Client: What chemical problem does this site on the DUF6932 family protein from Mycobacteriales pose?

Consultant: A binder has to cover a patch of aliphatic and aromatic side chains while accommodating exposed backbone groups and acidic residues around it. All structures and binding effects discussed here are computed predictions, not measurements.

Client: The target sequence is: MTLPAWDTTGLLPVGRHSTTLDGLYDRFVQDAPHREHRERLFSAFLLHSKLIASYLPNGGTLWIDGGFTMRKDAPPHDVDVAVLPNDWADVDDWTDQQYIDILGLITLQNVIIEHPWPAMVERVQPVGALLDAFLVPADDEDEWHETWSTVKVDGIVIDGQIKGYAEVTL

The starting design, a 68-residue minibinder, is: MTLPELAREEFRALFFFAQRVTHRGEGGLTRESLLDFLEEEFKDVKDKELLEQAADIVVEKFLDALAQ

Folding the sequences together gives this model.
Amino acid sequence: MTLPAWDTTGLLPVGRHSTTLDGLYDRFVQDAPHREHRERLFSAFLLHSKLIASYLPNGGTLWIDGGFTMRKDAPPHDVDVAVLPNDWADVDDWTDQQYIDILGLITLQNVIIEHPWPAMVERVQPVGALLDAFLVPADDEDEWHETWSTVKVDGIVIDGQIKGYAEVTL
Amino acid sequence: MTLPELAREEFRALFFFAQRVTHRGEGGLTRESLLDFLEEEFKDVKDKELLEQAADIVVEKFLDALAQ
């Protein structure tokens, strides 16, 4: 399976576009500007996907978005990944230690824990901040589809514009 | 439900609540927002002091895990 060409603004056309790891590499690394930088991002993505897969014996789906999926002059900072387990029994069966360990594979932001022990975690991202990774509950799939379809310019949502994103199977 | 059992369940709930806060961005994850969430999530637990005891354990465990 191959990804469709970017539109004239550097975005994937509307839709969730299923592909393979080779398809992702060919479009977003081989054929993209900043190839050496995107090689490092793709390597981090591959490592992360293998680690996530070890927690999902019945597999899952990854929805990939963000600047990595765009043709633009600026290098992307990270790869945005939403992880959708095929079978939520896998997650339900995680041991307490597995829940703790997987915190190193997901993004957390704006965690502010007050009294009795004040602490603040502004942002942590896996794999040296090269991934932005989220575990998606089954009830939230439509919300994430909408989020990954949203067009942003300089962090601002552009009403009435939607785009595509990529999908691979674990 | 015993305190260790409730703490285990609350840690799992916190894991997903933190992801939701991260995704949606509003308000952040605070002790107050967490306790409001846990009271609704575990509304069948009648001993509310037990809920709060478990939450204190869970928050320490969560912060320790993030510091590793």

How do they meet?

Consultant: In the model, the binder's first helix lays F11, F15 and F16 against a target surface including Y99, I100, L103 and L135. A binder loop pairs with a target strand, and the third helix covers more hydrophobic surface. Every residue I mention numbered 88 or higher is the target's; the rest are the binder's. Each variant is compared with the best design so far.

Client: With Q19D and E60K, does the binder attach better?

Consultant: No, it is predicted to attach far less well, with no reliable pose. Q19, in the first helix, touches I106 and hydrogen-bonds to the backbone of T107 and L135; E60, in the third, has no stable contact. Aspartate cannot donate hydrogen bonds as glutamine does, a plausible cost, but the two changes cannot be separated.

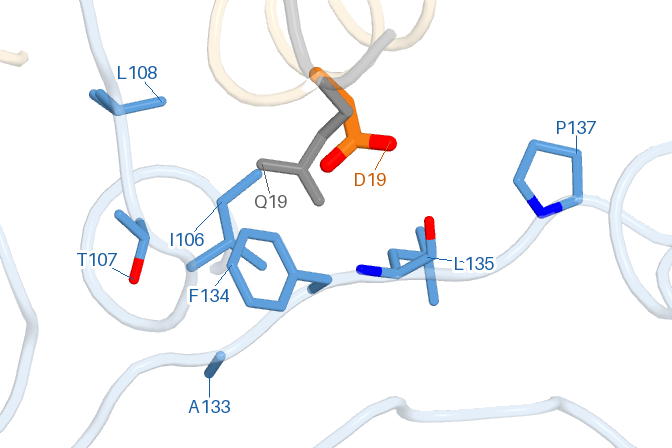
Q19D near target I106, T107 and L135, with the old side chain gray, the new one orange and target residues blue. Each close-up shows one of several predicted models, with close polar atoms joined by dashes; the discussion ignores those that don't recur across predictions.

Client: Is the effect of R8N with V59Y on affinity positive, negative or null?

Consultant: Negative, as predicted. In the first helix, N8 hydrogen-bonds to D96, which R8 rests against. In the third, Y59 grazes I112 and E114 instead of I113. Despite new contacts elsewhere, A65 loses I100 and L66 loses L103. The bulky tyrosine may shift that helix, though either change could be responsible.

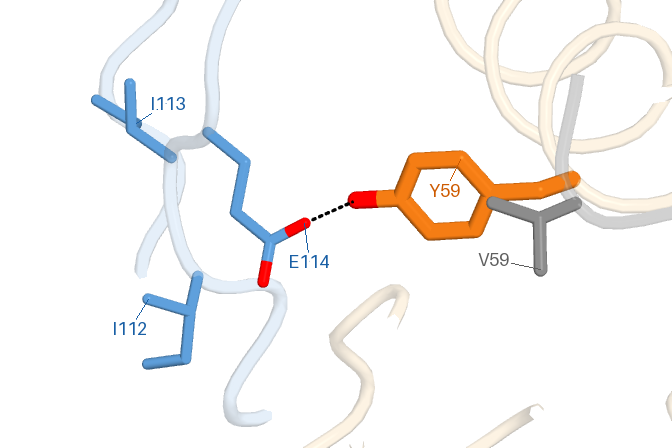
V59Y beside target I112, I113 and E114.

Client: Do R8E and F62K together hurt or help?

Consultant: They hurt predicted binding badly, leaving no trustworthy pose. R8E puts a negative charge near acidic D96, while F62K replaces a third-helix ring lying on L103 and L108 with a charged chain. Either could be damaging.

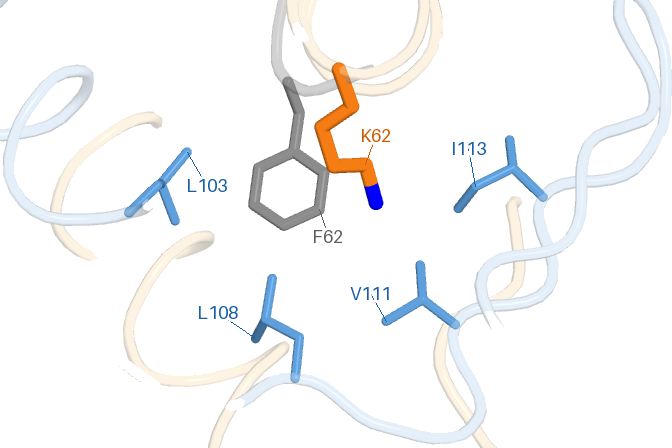
F62K, laid onto the earlier design's pose, near target L103 and L108.

Client: Does R24M make the binder attach better?

Consultant: No, the prediction is weaker attachment. R24, at the end of the first helix, forms a salt bridge with E143, whereas neutral methionine only brushes it. Losing that charge pair is the likely cost, although contacts also rearrange around R8 and R12.

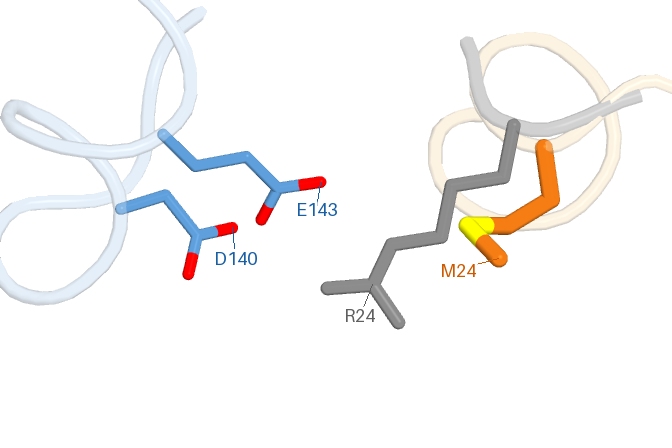
R24M beside target D140 and E143.

Client: Is G28L positive, negative or null for affinity?

Consultant: Essentially null in the prediction. This loop glycine hardly reaches N110, and leucine settles against it, but the third helix loses contacts with A119 and I100. The starting design remains the best so far.

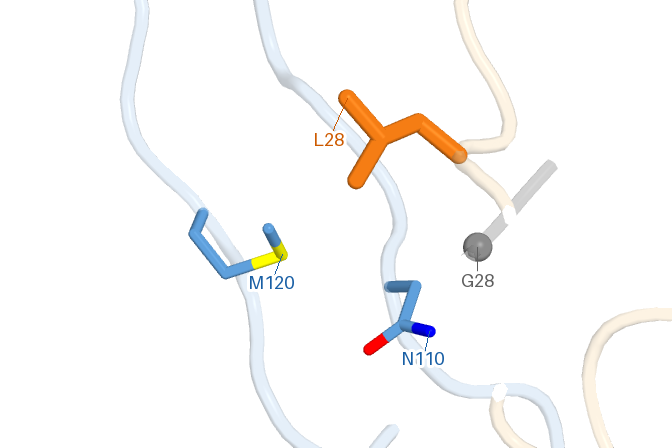
G28L near target N110 and M120.

Client: Do Q19N and H23F hurt or help?

Consultant: They help predicted binding, and both are carried forward. The shorter N19 keeps the backbone hydrogen bond to L135 but gives up I106 and T107; T22 now bonds to the T107 backbone. One helical turn along, F23 loses histidine's hydrogen bond to E143 but still lies against E143 and W144. A nonpolar ring may suit that tryptophan, though neither change can be credited alone.

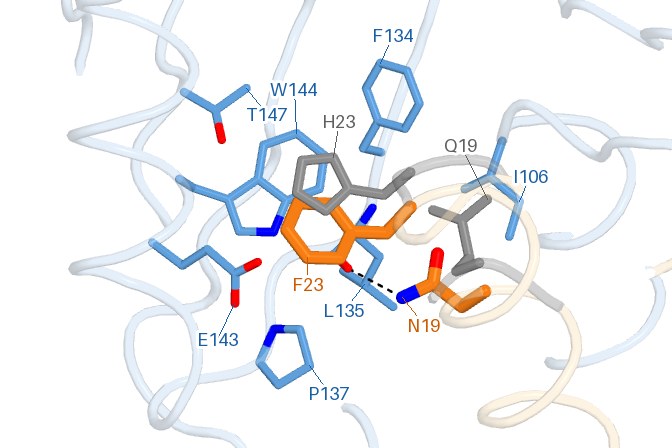
Q19N and H23F with target I106, L135, E143 and W144.

Client: On that new design, does R8H improve attachment?

Consultant: Yes, it is predicted to attach better, making this the best design so far. R8 here has a salt bridge with D96 and a hydrogen bond to the W94 backbone. H8 instead hydrogen-bonds to D96 and rests on T95. A compact ring that both packs and bonds may fit this edge better than a long, flexible cation.

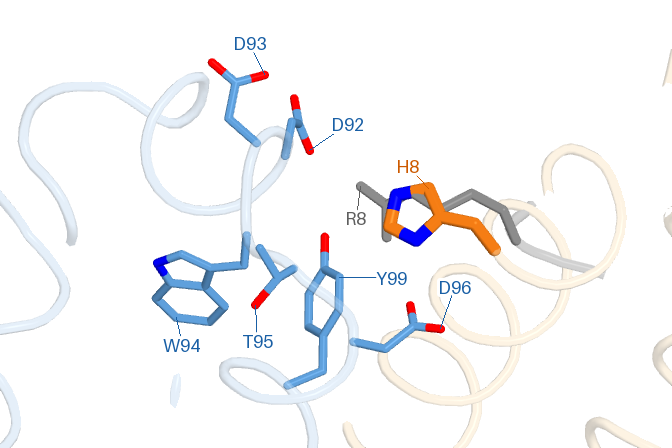
R8H among target W94, T95 and D96.

Client: What is the effect of R12K: positive, negative or null?

Consultant: Null, by prediction, so R12 stays. Both side chains reach from the first helix to hydrogen-bond with the D92 backbone and lie against Y99, and lysine also leans on D92. Either long, basic residue seems adequate.

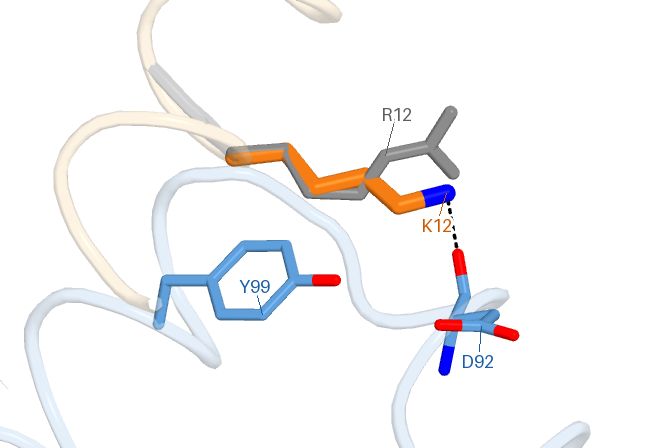
R12K beside target D92 and Y99.

Client: Does L66R hurt or help?

Consultant: It greatly hurts predicted binding. L66, near the end of the third helix, sits on L103 and V111. Arginine reaches L103, L108 and V124 and bonds to the L103 backbone, but leaves V111, and T22 loses a hydrogen bond to Q109. Placing a charge among hydrophobic residues probably costs more than the new contacts repay.

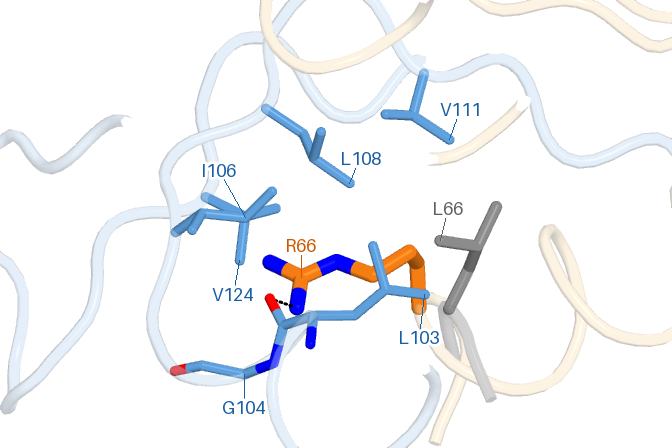
L66R among target L103, L108, V111 and V124.

Client: Does the binder attach better with L66V?

Consultant: No, the prediction is about as before, and leucine is retained. Valine keeps V111 and trades L103 for L108. This suggests that nonpolar character matters more here than exact size.

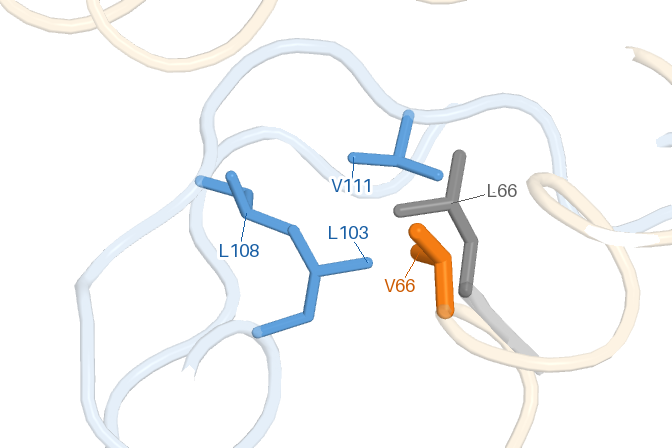
L66V with target L103, L108 and V111.

Client: Is A65L positive, negative or null?

Consultant: Negative for predicted affinity. Both alanine and leucine touch I100, but with leucine, K61 loses its salt bridge to D96 and L66 loses L103. The larger side chain may prop the third helix away from the target.

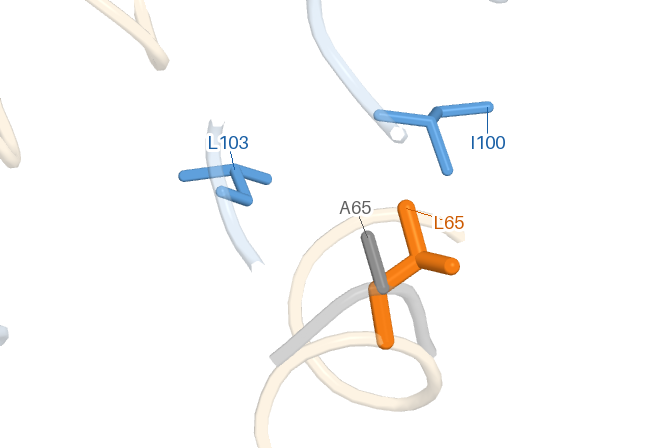
A65L beside target I100 and L103.

Client: Do H8K and E26Q hurt or help?

Consultant: They are predicted to hurt considerably. K8 only skims W94 and D96, without histidine's packing on T95 or its hydrogen bond. Loop position 26 has no lasting target contact either way. That points toward H8K, although E26Q also alters the binder's charge and cannot be excluded.

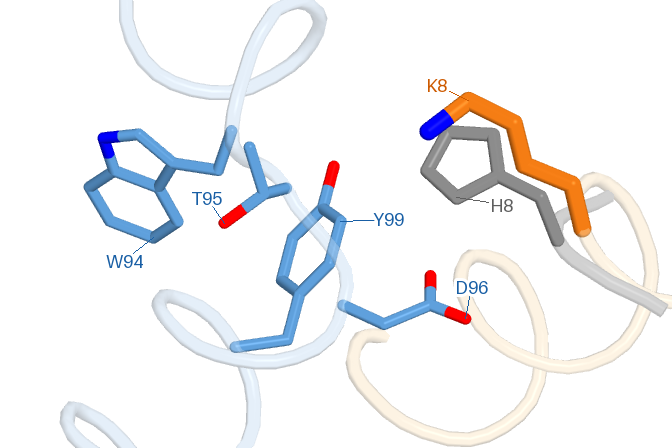
H8K near target W94, T95 and D96.

Client: Is attachment better after G28P?

Consultant: No, it is expected to be much the same, so glycine stays. Proline adds contact with N110 and M120, while neighboring G27 loses its backbone hydrogen bond to N110. Gain and loss may cancel.

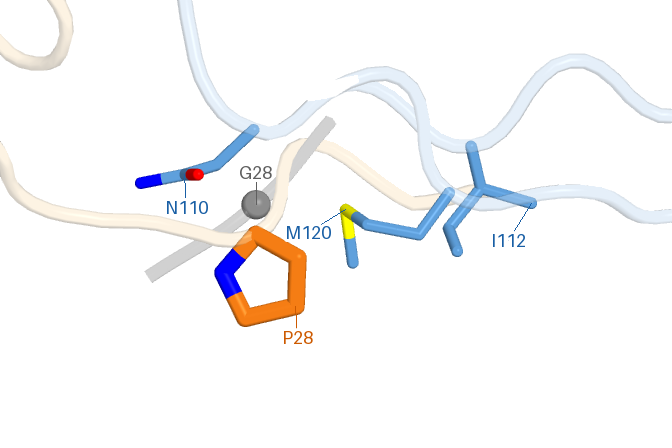
G28P near target N110, I112 and M120.

Client: Is the effect of A18K positive, negative or null?

Consultant: Strongly negative in the prediction. A18, in the first helix, just grazes L108. Lysine pushes against L103 and L108 and bonds to the T107 backbone, but T22, G27 and L29 lose hydrogen bonds to Q109 and N110. A long, charged chain in this hydrophobic space seems to disturb the loop's pairing with the target.

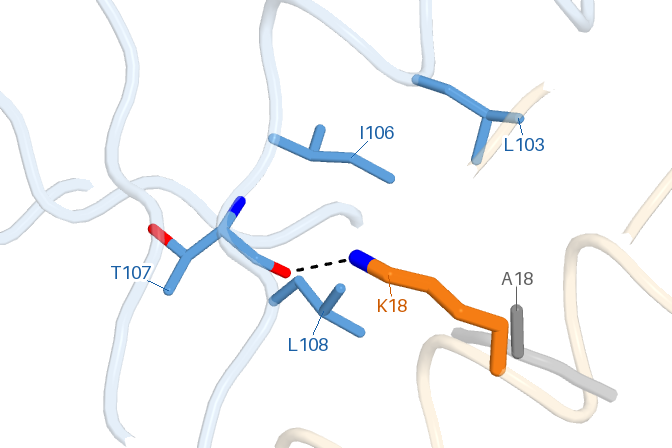
A18K among target L103, T107 and L108.

Client: Does F15W hurt or help?

Consultant: It hurts predicted binding severely. F15 extends from the first helix into a pocket formed by W94, Y99, I102, L103, I106 and L135. Tryptophan touches the same residues and adds a hydrogen bond to the Y99 backbone, so the contacts do not explain the loss. The larger ring may simply be a strained fit.

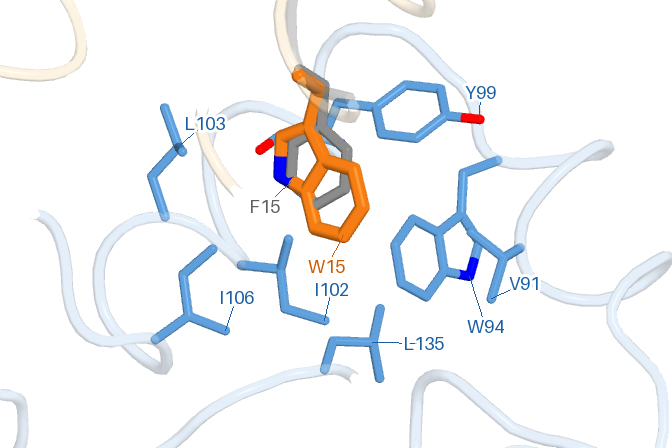
F15W among target W94, Y99, I102, L103, I106 and L135.

Client: Does H8N give better attachment?

Consultant: No, predicted attachment is far weaker. Asparagine loses T95 and only brushes D96, and F11 also loses contact with D96. Asparagine does bond to D96 in the earlier variant with V59Y, so being able to donate that bond seems insufficient; histidine's ring probably matters too.

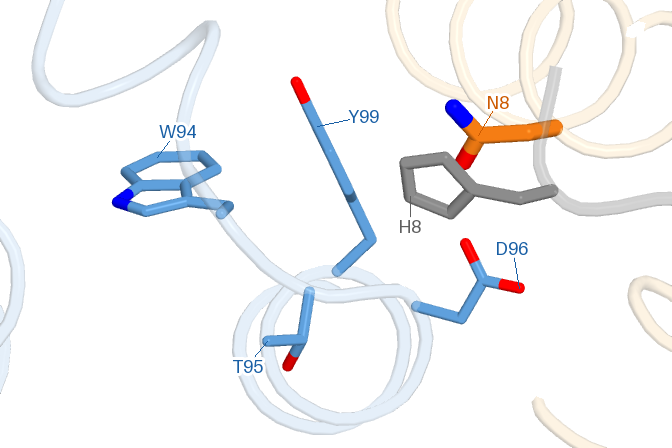
H8N near target T95 and D96.

Client: Is F62I positive, negative or null for affinity?

Consultant: Negative, by a large predicted margin. F62 lies on L103, whereas isoleucine makes no consistent target contact, and A65 and L66 lose I100 and L103 respectively. Hydrophobicity alone appears insufficient: the ring's reach and shape may seat the third helix.

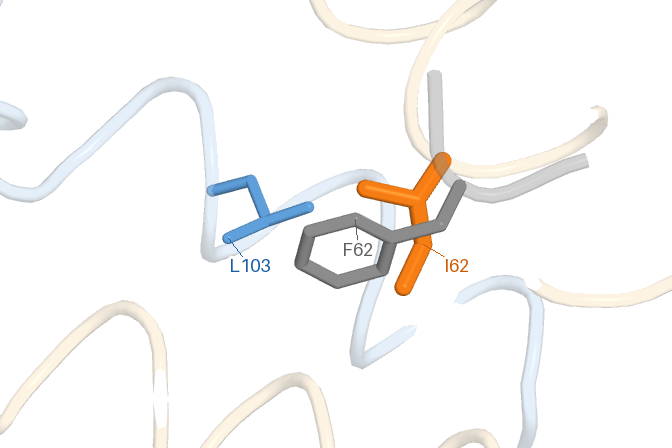
F62I beside target L103.

Client: Do L29A and L66K hurt or help?

Consultant: They hurt predicted binding greatly, and no dependable pose emerges. L29 pairs its backbone with N110 and I112 while its side chain covers V111, which L66 also touches. Alanine could keep the backbone bonds but offers little cover, and lysine brings charge to position 66, as arginine does. Their separate shares are unknown.

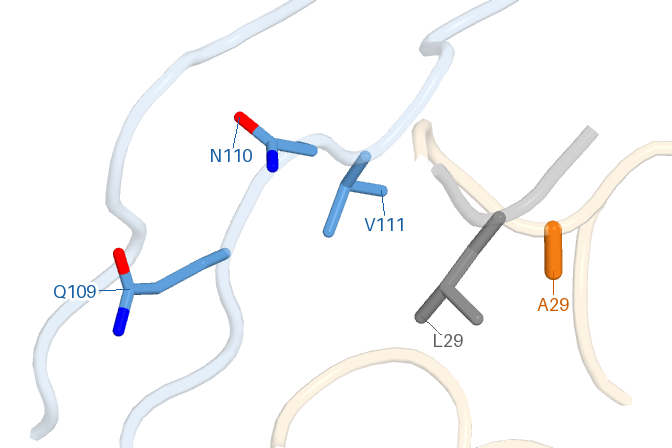
L29A, laid onto the earlier design's pose, near target Q109, N110 and V111.

Client: Which design is best overall?

Consultant: The one carrying R8H, Q19N and H23F. It is predicted to bind far better than the start, with a confidently modelled interface.

Its sequence is: MTLPELAHEEFRALFFFANRVTFRGEGGLTRESLLDFLEEEFKDVKDKELLEQAADIVVEKFLDALAQ

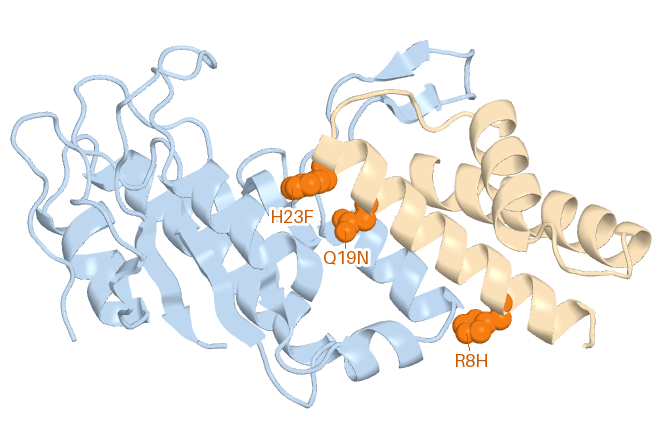
The final complex, with the target pale blue, the binder pale orange and side chains that differ from the start as orange spheres.

Client: So what does this target want from a binder?

Consultant: The predictions favor a closely fitted hydrophobic center: phenylalanine at 15 in the pocket by Y99, flanked by F11 and F16, phenylalanine at 62 on L103, and leucine or valine at 66 on V111. Alanine is preferred to the larger residues tried at 18 and 65. T22, G27 and L29 supply hydrogen bonds to the target backbone or N110 along the stretch from Q109 to I112, while position 28 tolerates variety.

Around that center, they favor histidine at 8 by T95 and D96, arginine or lysine at 12, and arginine at 24 opposite E143. N19, bonded to the L135 backbone, and F23, against W144, are supported as a pair. The models argue against putting charges into the hydrophobic patch, enlarging F15 or replacing the ring at 62, and they show that extra contacts need not mean stronger predicted binding.